# Antibody Fv mutants against the 2-oxoglutarate carboxylase large subunit

The target comes from the large subunit of a Bacteroidia 2-oxoglutarate carboxylase.

Target sequence: MEKKHQQEEYVDFVVTARKYKTLLTAKYKSRPMWHKPSAGDVVSHLPGTIIKIMVEEGQAVEAGQLLLIHEAMKMQNRVVAPISGVVVELNVKEGDKITKNHLMVKIESK

Starting Fv, numbered sequentially along each chain: VH: EVQLVQSGAEVKKPGSSVKVSCKASGYTFTDYVISWVRQAPGQGLEWMGVIYLAYGIINYAQKFQGRVTITADESTSTAYMELSSLRSEDTAVYYCARRPIIRPMGYDYWGQGTLVTVSS VL: NFMLTQPHSVSESPGKTVTISCTRSSGSGTIGIVQWYQQRPGSAPTTVIYEDDKRPSGVPDRFSGSIDSSSNSASLTISGLKTEDEADYYCQSRDTSTKAYVFGGGTKLTVL

Computed backbone of the complex, before any changes:
Amino acid sequence: MEKKHQQEEYVDFVVTARKYKTLLTAKYKSRPMWHKPSAGDVVSHLPGTIIKIMVEEGQAVEAGQLLLIHEAMKMQNRVVAPISGVVVELNVKEGDKITKNHLMVKIESK
Amino acid sequence: EVQLVQSGAEVKKPGSSVKVSCKASGYTFTDYVISWVRQAPGQGLEWMGVIYLAYGIINYAQKFQGRVTITADESTSTAYMELSSLRSEDTAVYYCARRPIIRPMGYDYWGQGTLVTVSS
Amino acid sequence: NFMLTQPHSVSESPGKTVTISCTRSSGSGTIGIVQWYQQRPGSAPTTVIYEDDKRPSGVPDRFSGSIDSSSNSASLTISGLKTEDEADYYCQSRDTSTKAYVFGGGTKLTVL
């Protein structure tokens, strides 16, 4: 019958920018210019709290490198770089409560 | 053989400016970032700012915003820190320090320090 | 910016263990990544701990670092204390709201 067995386990997964197209559409009206989704866009999938930030703007990162820890639904999620590149935007600070579809980090490949 | 060699000591009058250089050698300049840290006599360390060479991103401590300018010249592998409107409390040893651009962590090499004395 | 508070001085005998605390000011947010620097008199600082608990090459394993999120603090622990460990120690952490770095006030370690 019920099969959803949810645990408080710490979850590691790669957050990719592949879903960013639909996430960016919600902000269309508020922006002065159109932005194409990119593989380096790191967007939140759930509301939650930023627990710890491991990177800063201007820092070079490798694909799979830990960027930040995001707590959602009582689970701490390791948010990793989807591509190698430079962090050109860091739009969160530790302690922030963020909504779904928030652009947390923007990485540009070199 | 990594070195960060800073310019020599300076004596300045209040209201003037100072520009300290930090010449890097023995490594690929753009693989690291440069921070500037000062230490007044008998006092602790005070962070002034950082330059990220890859994108030219610069962050300053709020205390120095408007008085400090941090720049770099990749062709000479040299970073610069200029502090304007000098006051007697700006008397300090000024350090440059590097850290890897990939690792946002501690500084692995420091310059020898540059004493700047501000007196009338 | 927030403040990082360290004890002004600590002392301990050779062979013993000392812990230096670094506390982020209350109401200013959660302590982030912390570095620790050692400075001997007349010398530039050197890194002894980065990313909370990692040692650079050449730093002995008797140096260790930790974070206590509940007290909003970091600690540097030096075990097997040696006279050469006598120095000033500074913590450093980043203020993610201002994108600046903050040093603690420093701790003078005396080995008696």
């Amino acid at each position: 019958m019920e099969k959803k067995h949810q645990q408080e386990e710490y979850v590691d997964f790669v957050v990719t920018a592949r879903k960013y197209k639909t996430l960016l559409t919600a902000k269309y009206k508020s922006r002065p210019m159109w932005h194409k989704p990119s593989a380096g866009d790191v967007v939140s999938h759930l509301p939650g709290t930023i627990i710890k930030i491991m990177v800063e703007e201007g820092q070079a990162v490798e694909a799979g490198q830990l960027l930040l820890i995001h707590e959602a639904m009582k689970m701490q999620n390791r948010v990793v770089a989807p591509i190698s590149g430079v962090v050109v935007e860091l739009n969160v600070k530790e302690g922030d409560k963020i909504t779904k579809n928030h652009l947390m980090v923007k990485i540009e490949s070199k | 053989e990594v070195q960060l060699v800073q310019s020599g000591a300076e004596v300045k009058k209040p209201g003037s400016s100072v520009k300290v250089s930090c010449k890097a050698s023995g490594y690929t300049f753009t693989d690291y970032v440069i921070s500037w840290v000062r230490q007044a006599p008998g006092q602790g360390l005070e962070w002034m700012g950082v330059i990220y060479l890859a994108y030219g991103i610069i962050n300053y401590a709020q205390k120095f915003q408007g008085r400090v300018t941090i720049t770099a010249d990749e062709s000479t592998s040299t970073a610069y820190m200029e502090l304007s409107s000098l006051r007697s409390e700006d008397t300090a040893v000024y350090y440059c320090a590097r850290r890897p651009i990939i690792r946002p962590m501690g500084y692995d090499y420091w310059g020898q320090g540059t004493l700047v004395t501000v007196s009338s | 910016n927030f403040m990082l508070t360290q004890p002004h001085s600590v002392s301990e005998s050779p062979g013993k263990t000392v812990t230096i605390s670094c506390t982020r000011s209350s109401g200013s947010g959660t302590i982030g990544i912390v570095q620790w620097y050692q400075q001997r008199p007349g010398s530039a600082p050197t890194t002894v701990i980065y990313e909370d608990d990692k040692r650079p090459s050449g730093v002995p394993d008797r140096f260790s670092g930790s974070i206590d999120s509940s007290s909003n603090s970091a600690s540097l622990t030096i075990s097997g204390l040696k006279t050469e460990d006598e120095a000033d120690y500074y913590c450093q952490s980043r203020d993610t709201s201002t994108k600046a770095y903050v040093f603690g006030g420093g701790t003078k370690l005396t080995v008696l």

All structures and effects on binding here are a prediction model's best guesses, not measurements.

## CDR-H3 and the light-chain loops

The first mutant combines heavy-chain isoleucine 102 to leucine and proline 104 to glycine with light-chain glycine 32 to alanine and threonine 96 to aspartate. Ile102 rests on target Ala60 and Pro104 on target Gln59, while Gly32 grazes target Lys52 and Glu94. Thr96 meets target Ile53 and Lys93 and hydrogen-bonds to the target Glu94 backbone.

The predicted grip loosens. No reliable pose emerges, and no single mutation can be blamed.

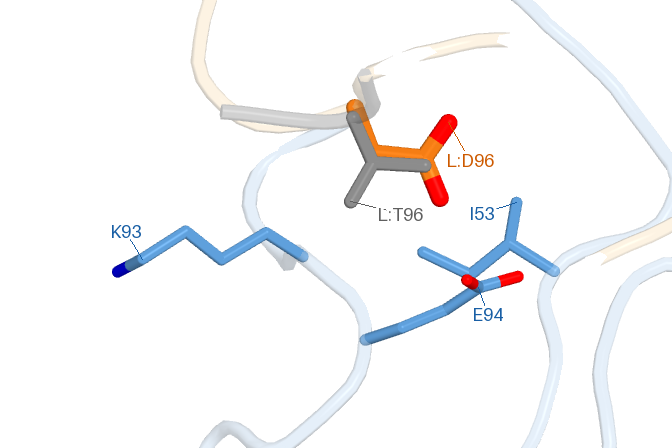
Light-chain threonine 96 (gray) to aspartate (orange), overlaid on the baseline pose, with target Ile53, Lys93 and Glu94 (blue). Dashes in these pictures mark polar contacts in a single prediction; the text goes by what most predictions agree on, which may be fewer bonds.

Next comes heavy-chain isoleucine 102 to threonine, changing a side chain that lies against target Ala60.

Modelled binding appears enhanced, and this becomes the baseline. The Thr102 backbone hydrogen-bonds to target Gln59, though heavy-chain Ile101 and light-chain Thr96 give up some contacts. A small polar residue may suit the glutamine's surroundings better than a hydrophobic one.

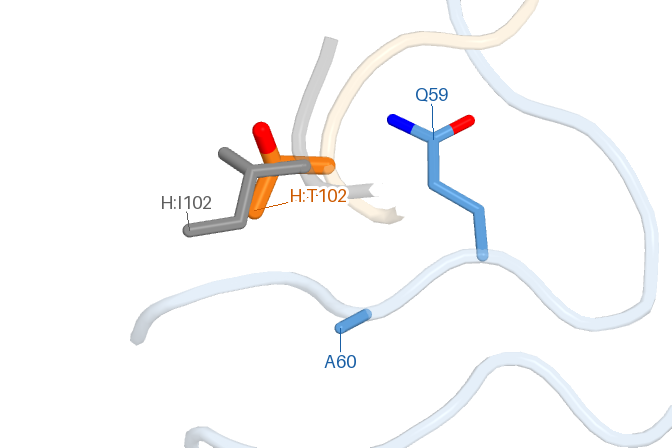
Heavy-chain isoleucine 102 to threonine in the new pose, with target Gln59 and Ala60.

Heavy-chain tyrosine 55 to alanine joins light-chain threonine 30 to serine, glycine 32 to proline and arginine 94 to phenylalanine. Tyr55 touches target Val86, and Thr30 target Glu94. The Gly32 backbone hydrogen-bonds to target Lys52, and Arg94 to the backbone of target Ile53 and Val55.

By the model's account, the set likely diminishes binding, so it is dropped. The pose is uncertain. Phenylalanine cannot supply arginine's hydrogen bonds, one possible cause among several.

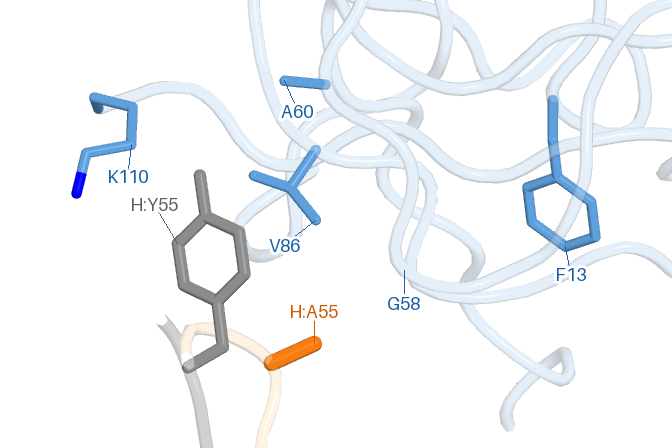
Heavy-chain tyrosine 55 to alanine, with target residues including Gly58, Ala60 and Val86.

## CDR-H2 and heavy-chain position 104

The heavy chain takes tyrosine 55 to valine, isoleucine 57 to methionine and proline 104 to tyrosine. Tyr55 contacts target Val86, Ile57 brushes target Gly58, and Pro104 sits on target Val55 and Gln59.

Binding would probably be improved, according to the prediction, and all three mutations carry forward. In a shifted pose, heavy-chain Val55 still reaches target Val86, Met57 covers target Glu57 and Gly58, and Tyr104 meets target Glu56. Light-chain Arg94 loses its bond to target Ile53. The new packing may help, but the contributions cannot be separated.

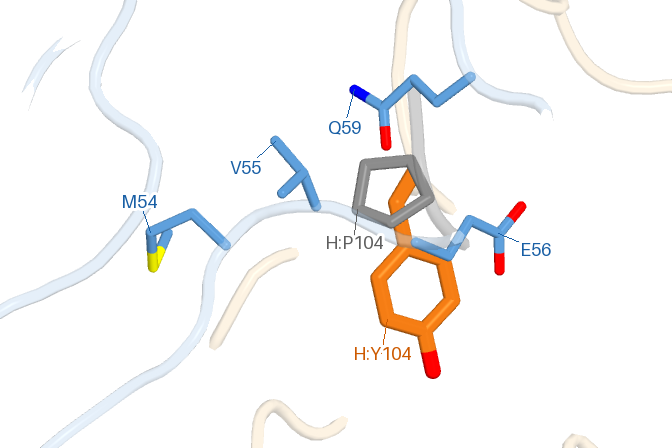
Heavy-chain proline 104 to tyrosine, with target Met54, Val55, Glu56 and Gln59.

Heavy-chain tyrosine 52 to asparagine replaces a residue that hydrogen-bonds to target Glu56 and lies against it and target Gly58.

Note on this mutation: computed binding stays about level, and the baseline stands. The pose moves, and Asn52 bonds to the target Gly58 backbone. Heavy-chain Val55 and Ile101 gain contact with target Gly58 and Ala60, respectively. These gains plausibly offset the missing ring.

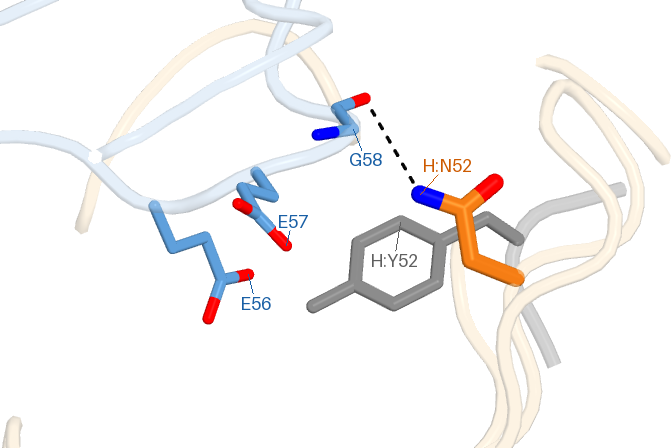
Heavy-chain tyrosine 52 to asparagine, with target Glu56, Glu57 and Gly58.

Heavy-chain tyrosine 52 to asparagine now accompanies heavy-chain methionine 57 to isoleucine and tyrosine 104 to proline, plus light-chain glycine 29 to serine. Tyr52, Met57 and Tyr104 together cover target Glu56 through Gly58, while Gly29 has no consistent partner.

If tested, this mutant is expected to come out far ahead, and it becomes the baseline. The pose shifts: Asn52 bonds to the target Gly58 backbone, Ile57 meets target Glu57, Pro104 covers target Met54 and Val55, and Ser29 reaches target Glu94. Light-chain Arg94 regains its bond to target Ile53. Since Asn52 alone is neutral, the gain presumably needs some of the accompanying mutations.

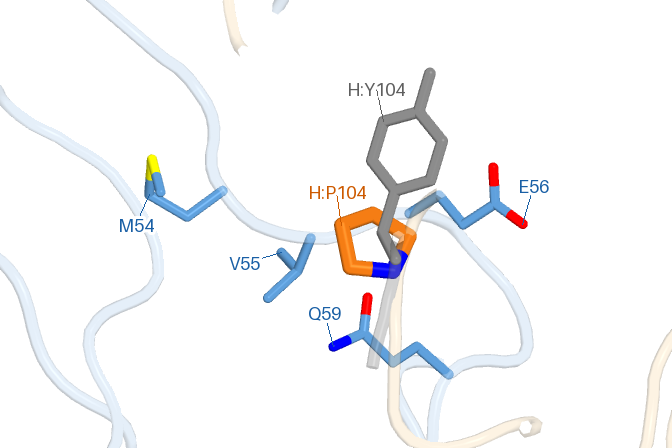
Heavy-chain tyrosine 104 to proline, with target Met54, Val55, Glu56 and Gln59.

## CDR-H3 along target Glu56 to Ala60

Heavy-chain arginine 99 to tyrosine alters a residue that forms a salt bridge with target Glu56.

The predicted grip loosens greatly, so Arg99 stays. Tyr99 hydrogen-bonds to and leans on the same glutamate, but the pose shifts and light-chain Arg94 lets go of target Ile53. The lost charge or the ring's bulk could be responsible; this mutant alone cannot distinguish them.

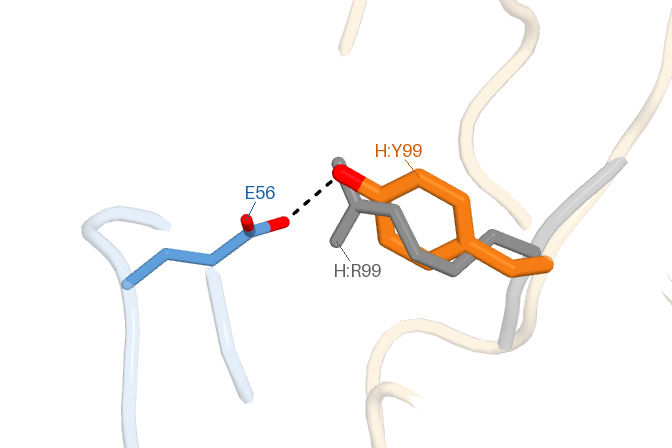
Heavy-chain arginine 99 to tyrosine in the new pose, with target Glu56.

Heavy-chain arginine 99 to glutamate, threonine 102 to serine and proline 104 to glutamine come with light-chain threonine 96 to glutamine. The old heavy-chain residues engage target Met54 through Glu56 and Gln59, while Thr96 contacts target Ile53, Lys93 and Glu94.

Modelled binding appears sharply diminished, and the baseline holds. The model cannot place this Fv reliably. Repulsion between Glu99 and target Glu56 is plausible but not isolated.

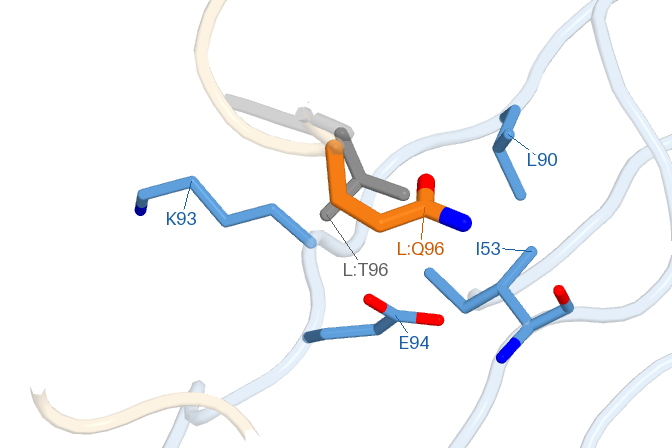
Light-chain threonine 96 to glutamine on the baseline pose, with target Ile53, Leu90, Lys93 and Glu94.

Heavy-chain threonine 102 to tyrosine changes the residue whose backbone bonds to target Gln59.

The model says this likely diminishes binding by a wide margin, so Thr102 remains. Tyr102 keeps the bond and adds contact with target Ala60, while heavy-chain Pro104 leaves target Met54 and Val55. The contacts do not readily explain so large a drop, though threonine's lead over both isoleucine and tyrosine suggests that size matters.

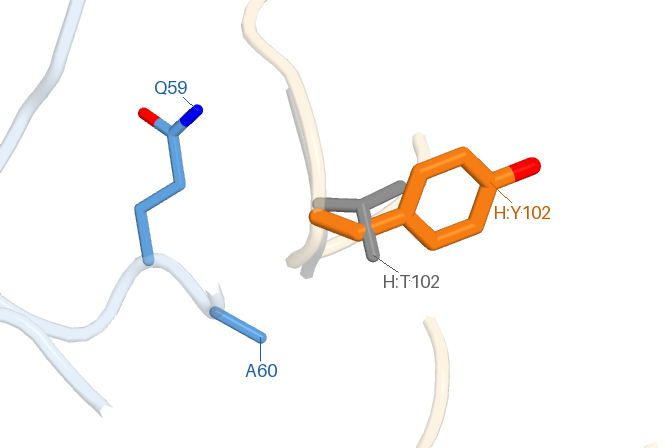
Heavy-chain threonine 102 to tyrosine, with target Gln59 and Ala60.

Heavy-chain isoleucine 57 to serine, arginine 99 to lysine and isoleucine 101 to leucine join light-chain serine 29 to aspartate. The old residues contact target Glu57, Glu56, Ala60 and Glu94, respectively.

With these mutations, binding is predicted to be badly compromised, and none is kept. In a shifted pose, Lys99 preserves the salt bridge and Leu101 the backbone bond to target Ala60. Ser57 has no stable partner, Asp29 only skims target Glu94 and Gly95, and heavy-chain Thr102 loses its hydrogen bond. Lost packing and an acid near target Glu94 may both contribute.

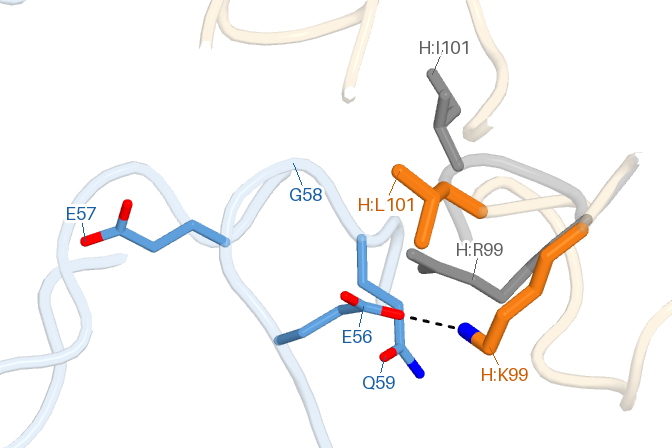
Heavy-chain isoleucine 101 to leucine and arginine 99 to lysine in the new pose, with target Glu56 through Gln59.

## Contacts with the target backbone

Heavy-chain asparagine 52 to glutamate replaces the amide bonded to the target Gly58 backbone.

Note on this mutation: computed binding goes far down, and Asn52 stays. No dependable pose results. The new negative charge is probably unwelcome beside target Glu56 and Glu57, where neutral tyrosine and asparagine both fit.

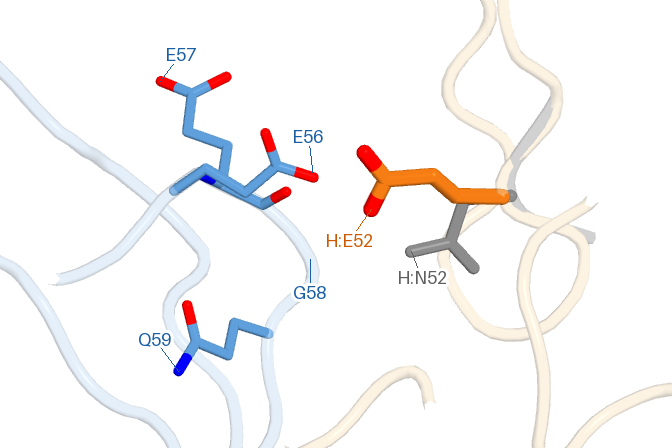
Heavy-chain asparagine 52 to glutamate on the baseline pose, with target Glu56 through Gln59.

Heavy-chain proline 104 to leucine accompanies light-chain serine 28 to asparagine, arginine 94 to leucine and threonine 96 to valine. Pro104 covers target Met54 and Val55, and Ser28 grazes target Gly95. Arg94 bonds to the target backbone at Ile53 and Val55, as Thr96 does at Glu94.

If tested, this mutant is expected to fall far behind the baseline, which stands. Its placement is unresolved. Leucine and valine side chains cannot make those hydrogen bonds, which may be part of the cause.

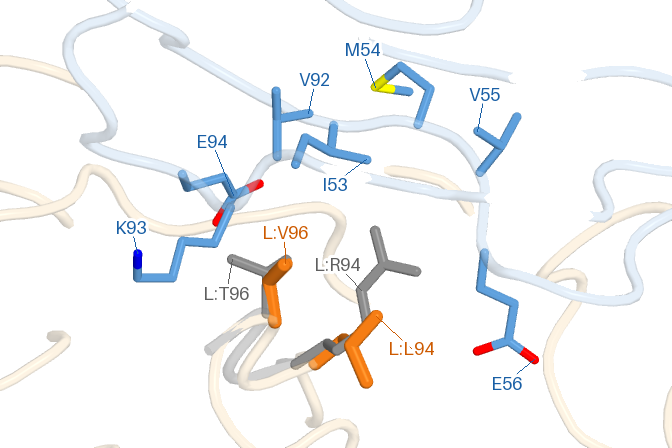
Light-chain threonine 96 to valine and arginine 94 to leucine on the baseline pose, with target Ile53 through Glu56 and Val92 through Glu94.

Heavy-chain threonine 102 to proline and arginine 103 to tyrosine join light-chain threonine 30 to glycine and threonine 96 to serine. Thr102 bonds to target Gln59, which Arg103 brushes. Thr30 skims target Ile51 and Glu94, and Thr96 contacts target Ile53, Lys93 and Glu94.

The predicted grip is much looser, and the set is dropped. The pose moves, Tyr103 settles on target Gln59, and Ser96 keeps the bond to the target Glu94 backbone with less packing. Pro102 loses the bond to target Gln59, possibly because proline lacks a backbone NH, though its share of the decline is unknown.

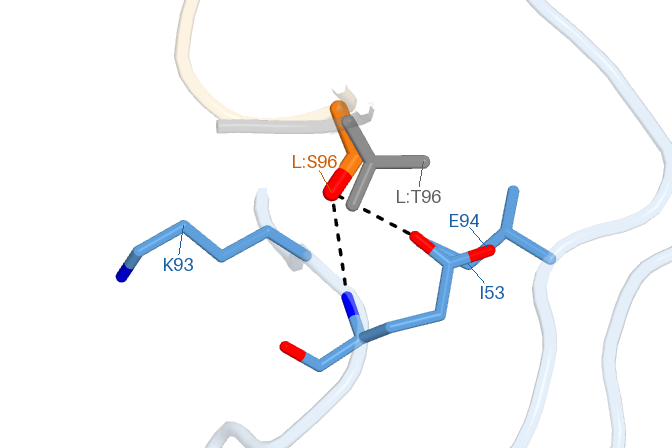
Light-chain threonine 96 to serine, with target Ile53, Lys93 and Glu94.

## The base of CDR-H3

Heavy-chain arginine 99 to asparagine revisits the salt bridge with target Glu56.

Modelled binding appears essentially unaffected, and the baseline is retained. Asn99 makes no lasting contact, and heavy-chain Pro104 trades target Met54 and Val55 for Glu56. The salt bridge thus seems dispensable, pointing to bulk or shape as tyrosine's problem here.

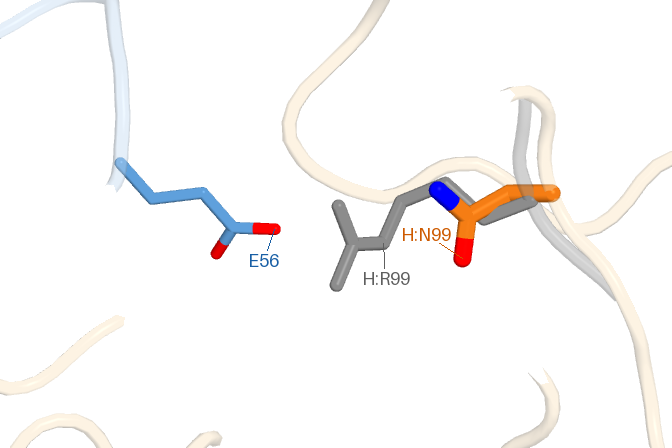
Heavy-chain arginine 99 to asparagine, with target Glu56.

## The whole interface

The best design carries heavy-chain Asn52, Val55 and Thr102 and light-chain Ser29. It has a confidently modelled interface and is predicted to bind far better than the start.

Final sequence: VH: EVQLVQSGAEVKKPGSSVKVSCKASGYTFTDYVISWVRQAPGQGLEWMGVINLAVGIINYAQKFQGRVTITADESTSTAYMELSSLRSEDTAVYYCARRPITRPMGYDYWGQGTLVTVSS VL: NFMLTQPHSVSESPGKTVTISCTRSSGSSTIGIVQWYQQRPGSAPTTVIYEDDKRPSGVPDRFSGSIDSSSNSASLTISGLKTEDEADYYCQSRDTSTKAYVFGGGTKLTVL

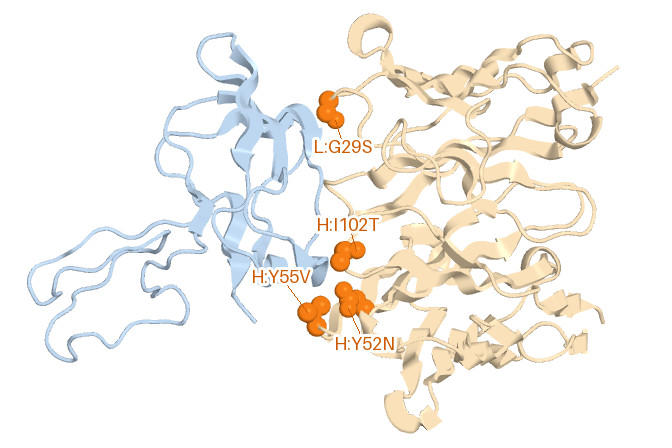
The final complex, with the target pale blue, the binder pale orange and side chains differing from the start as orange spheres.

The predictions favor a binder that follows target Lys52 through Ala60 with hydrogen bonds, many involving backbone. In the heavy chain, they favor a neutral hydrogen-bonding residue at 52, small polar threonine at 102, and arginine or asparagine at 99. Heavy-chain Val55, Ile57, Ile101 and Pro104 supply compact nonpolar packing, though none is tested alone.

In the favored light chain, Arg94 and Thr96 bond to the target backbone and Ser29 touches target Glu94; support for these comes only from combined mutations. Light-chain Asp52 and Lys99, never varied, pair with target Lys52 and Glu57.

The predictions argue most directly against glutamate at heavy-chain 52 and tyrosine at heavy-chain 99 or 102. More tentatively, they discourage other acids near the target's glutamates, proline at heavy-chain 102, and nonpolar replacements at light-chain 94 and 96.